# Fitting a minibinder to the loops of HisIE

The starting design is a 94-residue minibinder that lays its third and fourth helices against a loop-rich surface of HisIE, a bifunctional protein of histidine biosynthesis. All the structures and binding outcomes here come from computation, and none has been measured.

Target sequence: MAKEYTEELLIDFGSDGKKLLPVVTQDFTTKEVLILSFVNQEAFEETRRSGYATYWSRSRNELWKKGLTSGDLLRMEEIRINCEQNSLLYLVTPEGKGACHAKDESGMPFSSCYYRKITDSNKLEKI

Starting binder: GELEKIIKEAETEEAAETIVNDPLKGYRQLRRFVREGRLKAKSEEQKETLDKLFMVGLKIIFYGYRYPNLAPLIKEIAKALNREFARLLREIAQ

Backbone model:
């Protein structure tokens, strides 16, 4: 049966569990899209185990639990999966001041990593 | 200035209703209160208090969204939060 029509969880993390799937993280209440990141099997299972959004850092080759040091943790409400079971949506309740590493001029983390739009002149403008 | 505008806004019925009826607008409102307060804050203690009020605001928004049957109660709690924001922002503005 095609992945679109089964009730079975059929995520392919590869035979060694290291294949990466993209993850969109969205605020459960405000619906704001916060981050696009990636998970392997370990990061996905840690998210489910801990109840806090945990990703795989490609640059550091390690688990990345968002906000562990800063206290800006993202508490899981729900995990959704796309039709082909090759991407995830994390619906979260942020427990801190913002989901982004970058900070505004007041020192607050931006609520979302998507805090800039691309203009017609190829410049970035804060929303 | 912008701080006086925010103080007046925080004290309105509309600001409290926004928190209950429109989570995204309520969240942006809370962020603006904290951001503008932090830009003018005179101490780390004032910034910490602003951040604590923000965290309470996050919970108010979540529970208002999760339990819509409690909207009248959540609105009263939002009013109390906004009064505390206004009090602190006035202190900062002096």
């Amino acid at each position: 049966m095609a992945k679109e029509y089964t009730e079975e969880l059929l995520i392919d993390f590869g035979s060694d569990g290291k294949k990466l799937l993209p993850v969109v993280t969205q605020d459960f209440t405000t619906k704001e899209v916060l981050i696009l990141s990636f998970v392997n099997q370990e990061a996905f299972e840690e998210t489910r185990r801990s109840g806090y959004a945990t990703y795989w850092s490609r640059s550091r080759n390690e688990l990345w639990k968002k906000g562990l040091t800063s206290g800006d943790l993202l508490r899981m409400e729900e995990i959704r999966i796309n039709c082909e079971q090759n991407s995830l949506l994390y619906l979260v309740t942020p427990e801190g001041k913002g989901a982004c590493h970058a900070k505004d001029e007041s020192g607050m983390p931006f609520s979302s990593c998507y805090y800039r739009k691309i203009t017609d002149s190829n410049k970035l403008e804060k929303i | 200035g912008e701080l006086e505008k925010i103080i007046k806004e925080a004290e309105t019925e509309e600001a409290a209703e926004t928190i209950v009826n429109d989570p995204l607008k309520g969240y942006r409102q809370l962020r603006r209160f904290v951001r503008e307060g932090r830009l003018k804050a005179k101490s780390e203690e004032q910034k910490e208090t602003l951040d604590k009020l923000f965290m309470v605001g996050l919970k108010i928004i979540f529970y208002g969204y999760r339990y819509p049957n409690l909207a009248p109660l959540i609105k009263e709690i939002a009013k109390a939060l906004n009064r505390e924001f206004a009090r602190l922002l006035r202190e900062i503005a002096q």

Helix 3 begins with Pro23, Leu24 and Tyr27 against the target loop carrying Thr29 and Thr30. Its later turns, from Arg31 to Leu39, follow the target loop between Asp104 and Ser111. On helix 4, Asp51 forms a salt bridge with target Lys97, Phe54 rests against target Lys97 and Met108, and Phe62 and Tyr65 meet target Phe28. Each trial mutates the running best, which at first is this design.

## Along the contact faces of helices 3 and 4

Trial 1 changes arginine 35 to tyrosine and phenylalanine 62 to isoleucine, and it scores about level with the start. Tyr35 keeps the arginine's contact with target Asp104, reaches Ser106 and hydrogen-bonds to Glu105. The smaller Ile62 leaves target Phe28 and Glu77 and only grazes Thr29 and Thr93, while binder Arg66 gains a salt bridge to Glu77. Gains and losses may cancel, and neither mutation is kept.

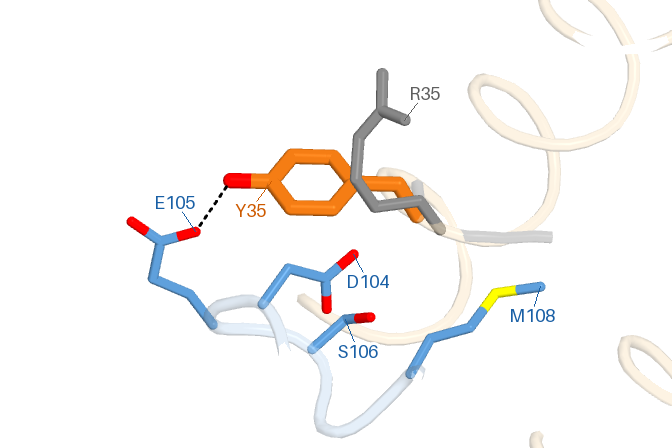
Arginine 35 to tyrosine, with the old side chain in gray, the new one in orange, and target Asp104, Glu105, Ser106 and Met108 in blue. Here and below, any dashes link polar atoms that lie close in one sampled model; the text follows the consensus of the predictions, so the two can differ.

Trial 2, tyrosine 27 to lysine with methionine 55 to leucine, is favored by the calculation. The tyrosine lies against target Thr30 and Ser111. Lysine keeps the Thr30 contact, hydrogen-bonds to Ser111 and forms salt bridges with the target's Asp27 and Glu32. On helix 4, Leu55 retains the methionine's contact with target Gly96 but not Glu95. A positive charge beside acidic residues is the likelier source of the gain, though the mutations are not tested separately. Both enter the running best.

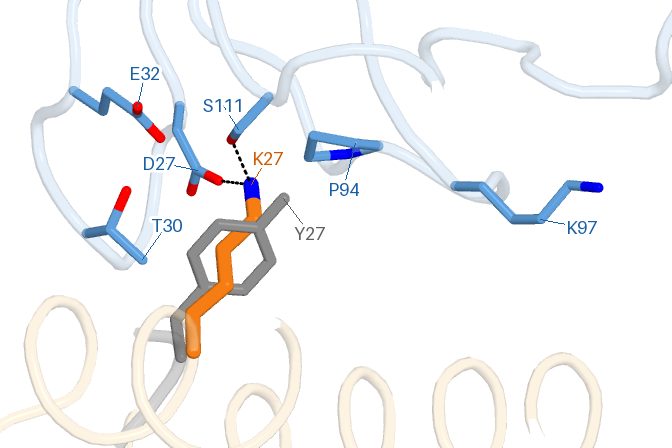
Tyrosine 27 to lysine, with target residues including Asp27, Thr30, Glu32 and Ser111.

In trial 3, leucine 58 to glutamine scores much the same as the running best. This helix 4 leucine only brushes target Pro94 and Gly96, whereas glutamine hydrogen-bonds to the Gly96 backbone. That bond may only repay the cost of taking an amide out of water. Leucine stays.

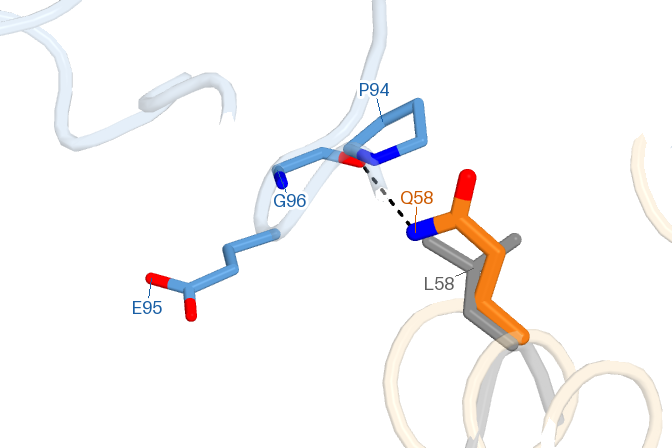
Leucine 58 to glutamine, beside target Pro94, Glu95 and Gly96.

Trial 4 takes leucine 58 to alanine and also comes out about even. Alanine has no lasting contact with the target, and binder Arg35 slips off target Asp104. The leucine's light touch on Pro94 and Gly96 seems to contribute little, and the running best is unchanged.

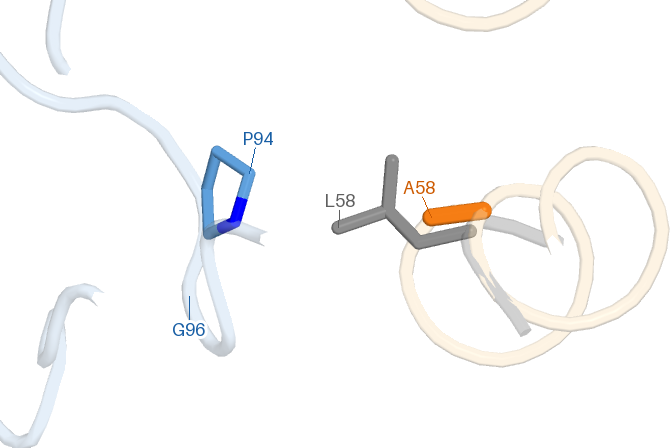
Leucine 58 to alanine, beside target Pro94 and Gly96.

Leucine 55 to alanine, in trial 5, is disfavored by the calculation and dropped. Leucine sits against target Gly96, which alanine no longer reliably reaches. Glycine leaves its backbone open to close packing, and the binder probably needs a longer side chain to take advantage of that.

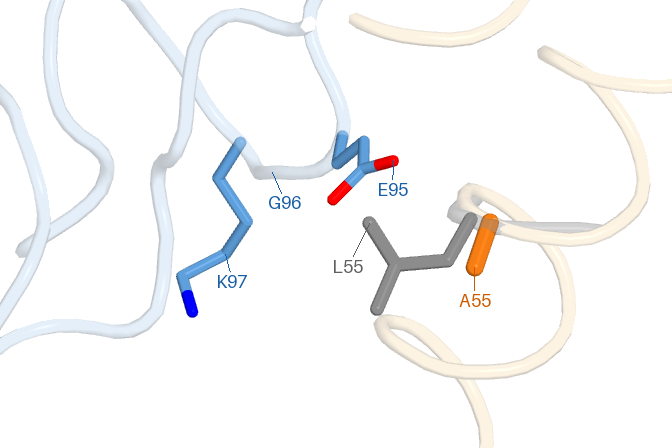
Leucine 55 to alanine, with target Glu95, Gly96 and Lys97.

## Around target Lys97 and Met108

Trial 6 pairs valine 34 to tryptophan with arginine 38 to asparagine, and it scores below the running best. Valine touches target Met108, and tryptophan extends that contact to Lys97. Asparagine removes a positive charge near Lys97, but it also gives up the arginine's hydrogen bond to the target's Ser106 backbone. That loss, or the bulk of the tryptophan, may outweigh the benefits. Neither helix 3 mutation is kept.

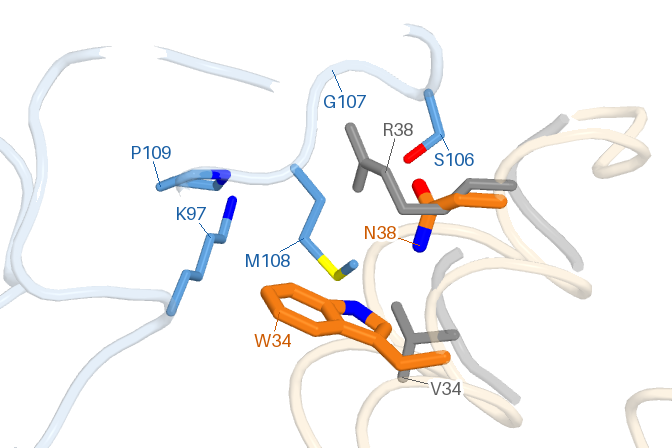
Valine 34 to tryptophan and arginine 38 to asparagine, with target Lys97 and Ser106 through Pro109.

With leucine 24 to alanine and phenylalanine 54 to valine, trial 7 scores far below the running best. Leu24 lies against target Thr30 and Glu32, while alanine hardly reaches Thr30. Valine likewise only skims target Lys97 and Met108, which the phenyl ring covers. Hydrogen bonds also vanish between binder Lys27 and target Ser111, and between binder Tyr65 and target Lys31. Shrinking side chains on both helices appears to loosen the wider interface, and the pair is discarded.

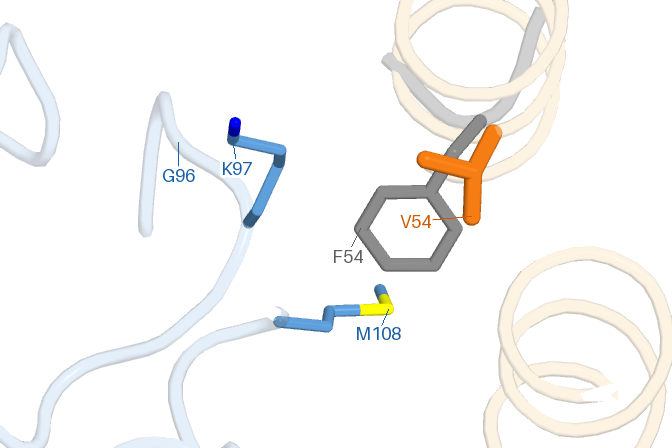
Phenylalanine 54 to valine, with target Gly96, Lys97 and Met108.

## Helix 4 and the backbone around target Pro94

Trial 8 mutates phenylalanine 62 to glutamine and scores above the running best. By now the ring makes only glancing contact with target Phe28, Thr29, Glu77 and Thr93. Glutamine settles against Thr93 and hydrogen-bonds to the Pro94 backbone, and binder Arg66 gains a salt bridge with target Glu77. That bridge also appears in trial 1 without a net gain, which suggests that the amide's fit to this strand matters. Gln62 is carried forward.

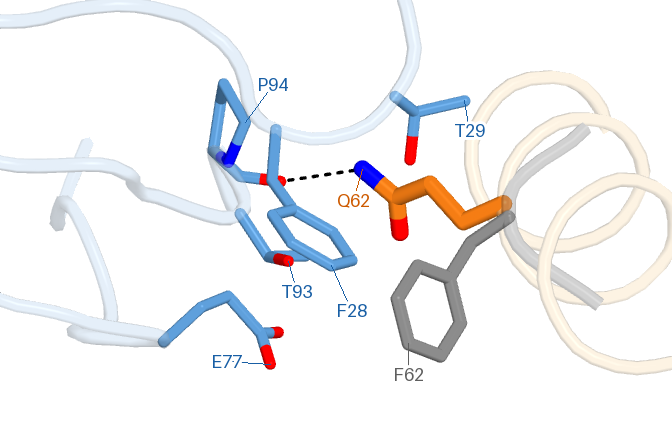
Phenylalanine 62 to glutamine, among target Phe28, Thr29, Glu77, Thr93 and Pro94.

Trial 9 combines leucine 58 to glutamine with leucine 70 to lysine, and the calculation favors it. Gln58 replaces the leucine's faint contacts with hydrogen bonds to the backbone of target Pro94 and Gly96. Position 70, in a binder loop, has no stable target contact before or after. Since Gln58 makes little difference in trial 3, it may work better beside Gln62, or Lys70 may help in a way the contacts do not show. Both mutations join the running best.

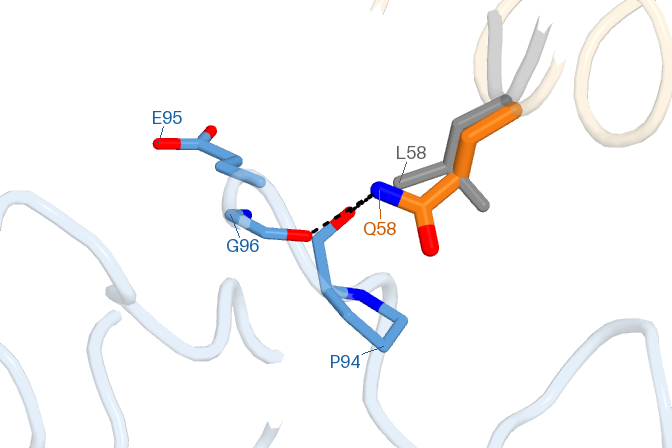
Leucine 58 to glutamine, alongside target Pro94, Glu95 and Gly96.

## From target Glu105 across to Thr30

Leucine 39 to lysine, in trial 10, scores on a par with the running best and is not adopted. The leucine touches target Glu105 and Ser106. Lysine lies along Glu105 and forms a salt bridge with it, but binder Arg35, which by this stage pairs with that glutamate, loses its own bridge. One charge pair seems simply to replace another.

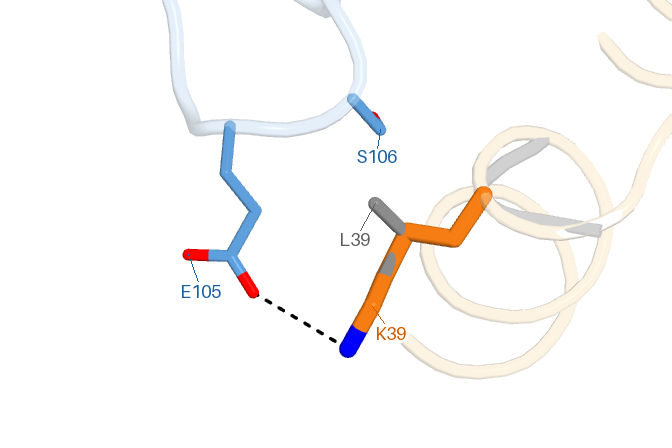
Leucine 39 to lysine, with target Glu105 and Ser106.

Trial 11, leucine 24 to methionine with phenylalanine 54 to glutamate, is strongly disfavored. Methionine preserves the leucine's contacts with target Thr30 and Glu32. Glutamate scarcely meets the ring's partners, target Lys97 and Met108, and forms no salt bridge with the lysine. Binder Lys27 and Gln58 lose their hydrogen bonds to target Ser111 and Pro94, respectively, and Arg35 loses its bridge. Position 54 is the likelier cause, since a carboxylate is a poor match for methionine and the hydrocarbon stem of lysine. Both mutations are dropped.

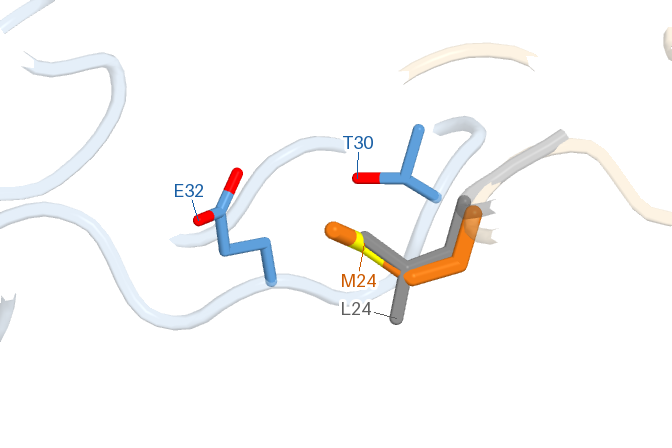
Leucine 24 to methionine, with target Thr30 and Glu32.

Trial 12 changes lysine 27 to serine and arginine 31 to methionine, and it scores below the running best. Serine just grazes target Thr30, losing the salt bridges to Asp27 and Glu32 and the hydrogen bond to Ser111. Methionine still touches target Met108, but cannot reproduce the arginine's hydrogen bonds to the backbone of Lys97 and Pro109. Either loss could explain the result, and both basic residues stay.

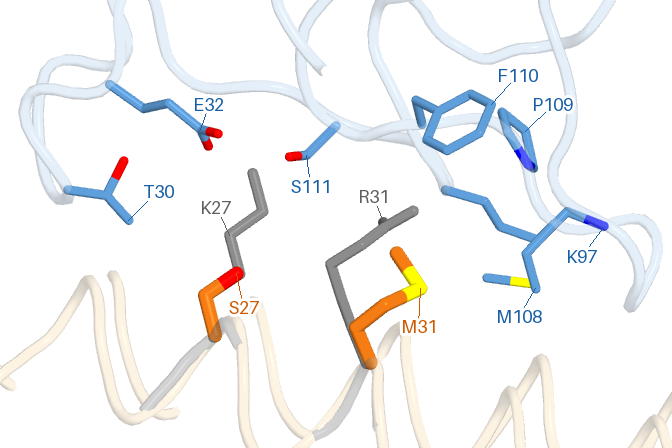
Lysine 27 to serine and arginine 31 to methionine, with target Thr30, Glu32, Lys97 and Met108 through Ser111.

In trial 13, lysine 27 to histidine with phenylalanine 54 to methionine scores far below the running best and is set aside. The calculation cannot place this variant reliably, so its contacts are unknown. Histidine is shorter than lysine and mostly uncharged, so it may pair poorly with target Asp27 and Glu32. Methionine offers no flat ring to target Lys97 and Met108. Either change could be responsible.

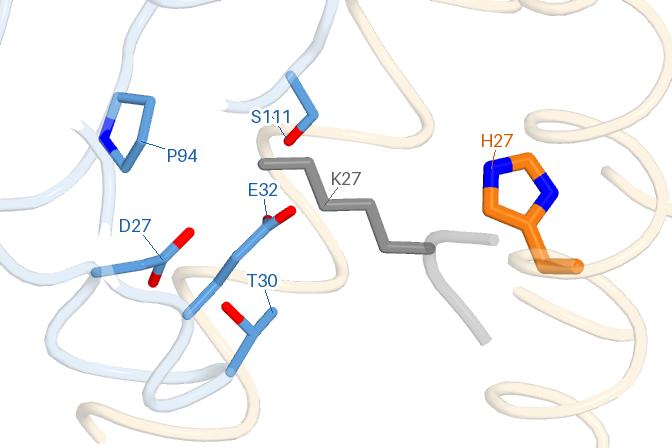
Lysine 27 to histidine, with the variant laid onto the earlier design's pose near target Asp27, Thr30, Glu32 and Ser111.

## Along the target from Thr93 to Met108

Trial 14 changes glutamine 58 to leucine and glutamine 62 to tyrosine, a combination the calculation disfavors. Tyrosine contacts target Thr29, Thr93 and Pro94 and hydrogen-bonds to Asp27, while leucine only brushes Pro94 and Gly96. The glutamines' hydrogen bonds to the target backbone are gone, and the ring's new contacts apparently do not make up for them. Both glutamines remain.

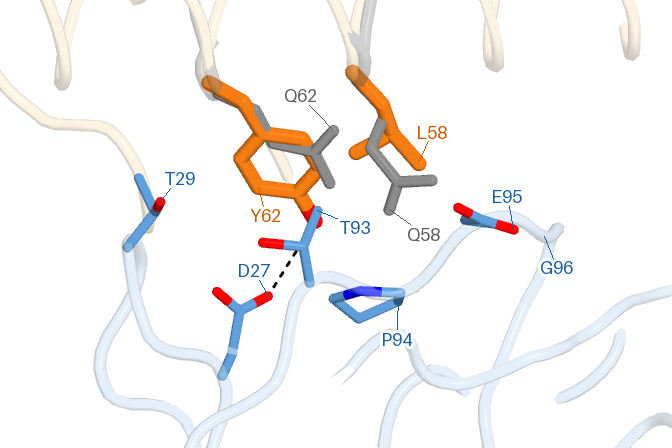
Glutamine 58 to leucine and glutamine 62 to tyrosine, with target Asp27, Thr29 and Thr93 through Gly96.

Phenylalanine 54 to leucine, alone in trial 15, scores below the running best. Leucine is hydrophobic too, yet it makes only slight contact with target Lys97 and Met108. The hydrogen bonds from binder Lys27 to target Ser111 and from binder Gln58 to target Pro94 also disappear. This single mutation suggests that the ring's size and shape help seat both helices, and Phe54 is retained.

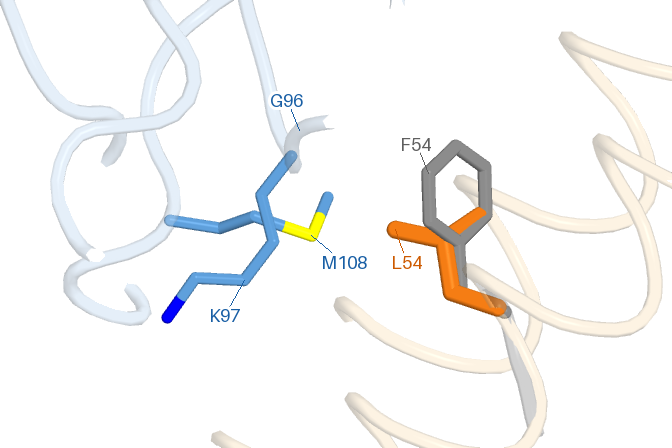
Phenylalanine 54 to leucine, with target Gly96, Lys97 and Met108.

Trial 16, arginine 35 to methionine, is neither favored nor disfavored. The salt bridge with target Glu105 gives way to faint contacts with Asp104 and Ser106. A charge pair on this loop may be worth little because water competes for both partners. Arginine stays.

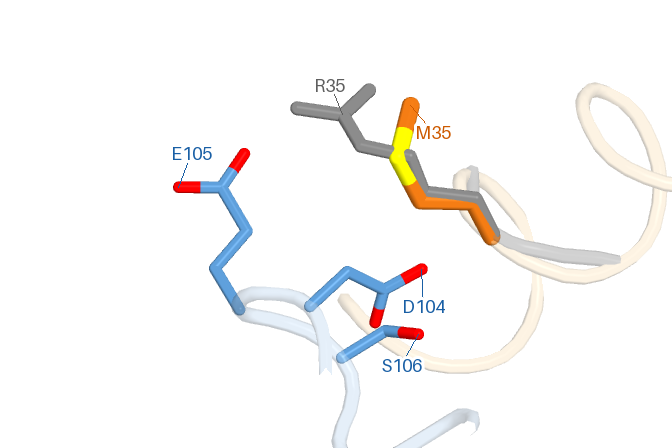
Arginine 35 to methionine, with target Asp104, Glu105 and Ser106.

## The interface as a whole

The overall best is the design from trial 9. It carries tyrosine 27 to lysine, methionine 55 to leucine, leucine 58 to glutamine, phenylalanine 62 to glutamine and leucine 70 to lysine. It scores far above the start, and its interface is predicted with confidence.

Final binder: GELEKIIKEAETEEAAETIVNDPLKGKRQLRRFVREGRLKAKSEEQKETLDKLFLVGQKIIQYGYRYPNKAPLIKEIAKALNREFARLLREIAQ

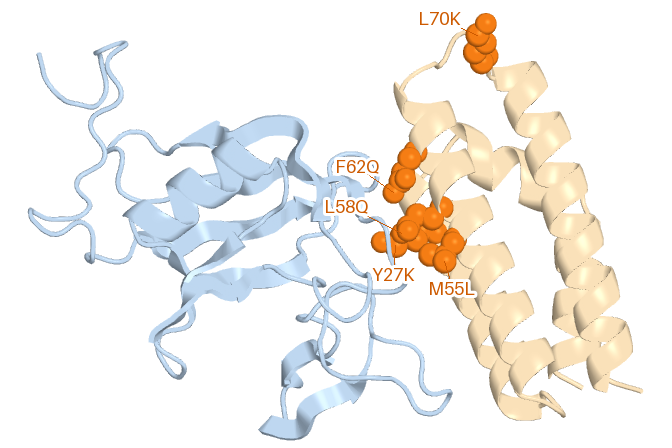
The final complex, with the target in pale blue, the binder in pale orange and the side chains that differ from the start as orange spheres.

On helix 4, the predictions favor phenylalanine at position 54 against target Lys97 and Met108, and a side chain at 55 long enough to reach Gly96. They favor glutamine at 62 for bonding to the target backbone at Pro94, and probably at 58 too, although that gain appears only together with Lys70.

On helix 3, they favor long basic side chains: lysine at 27 for the target's Asp27 and Glu32, and arginine at 31 for the backbone of Lys97 and Pro109. That evidence comes from paired mutations, as does the case for keeping binder Leu24, Val34 and Arg38. Positions 35 and 39 tolerate the substitutions tried.

The predictions argue against trading backbone hydrogen bonds for bulk, and against expecting much from another charge aimed at target Glu105. Above all, they argue against replacing binder Phe54, since every variant without that ring scores below the running best.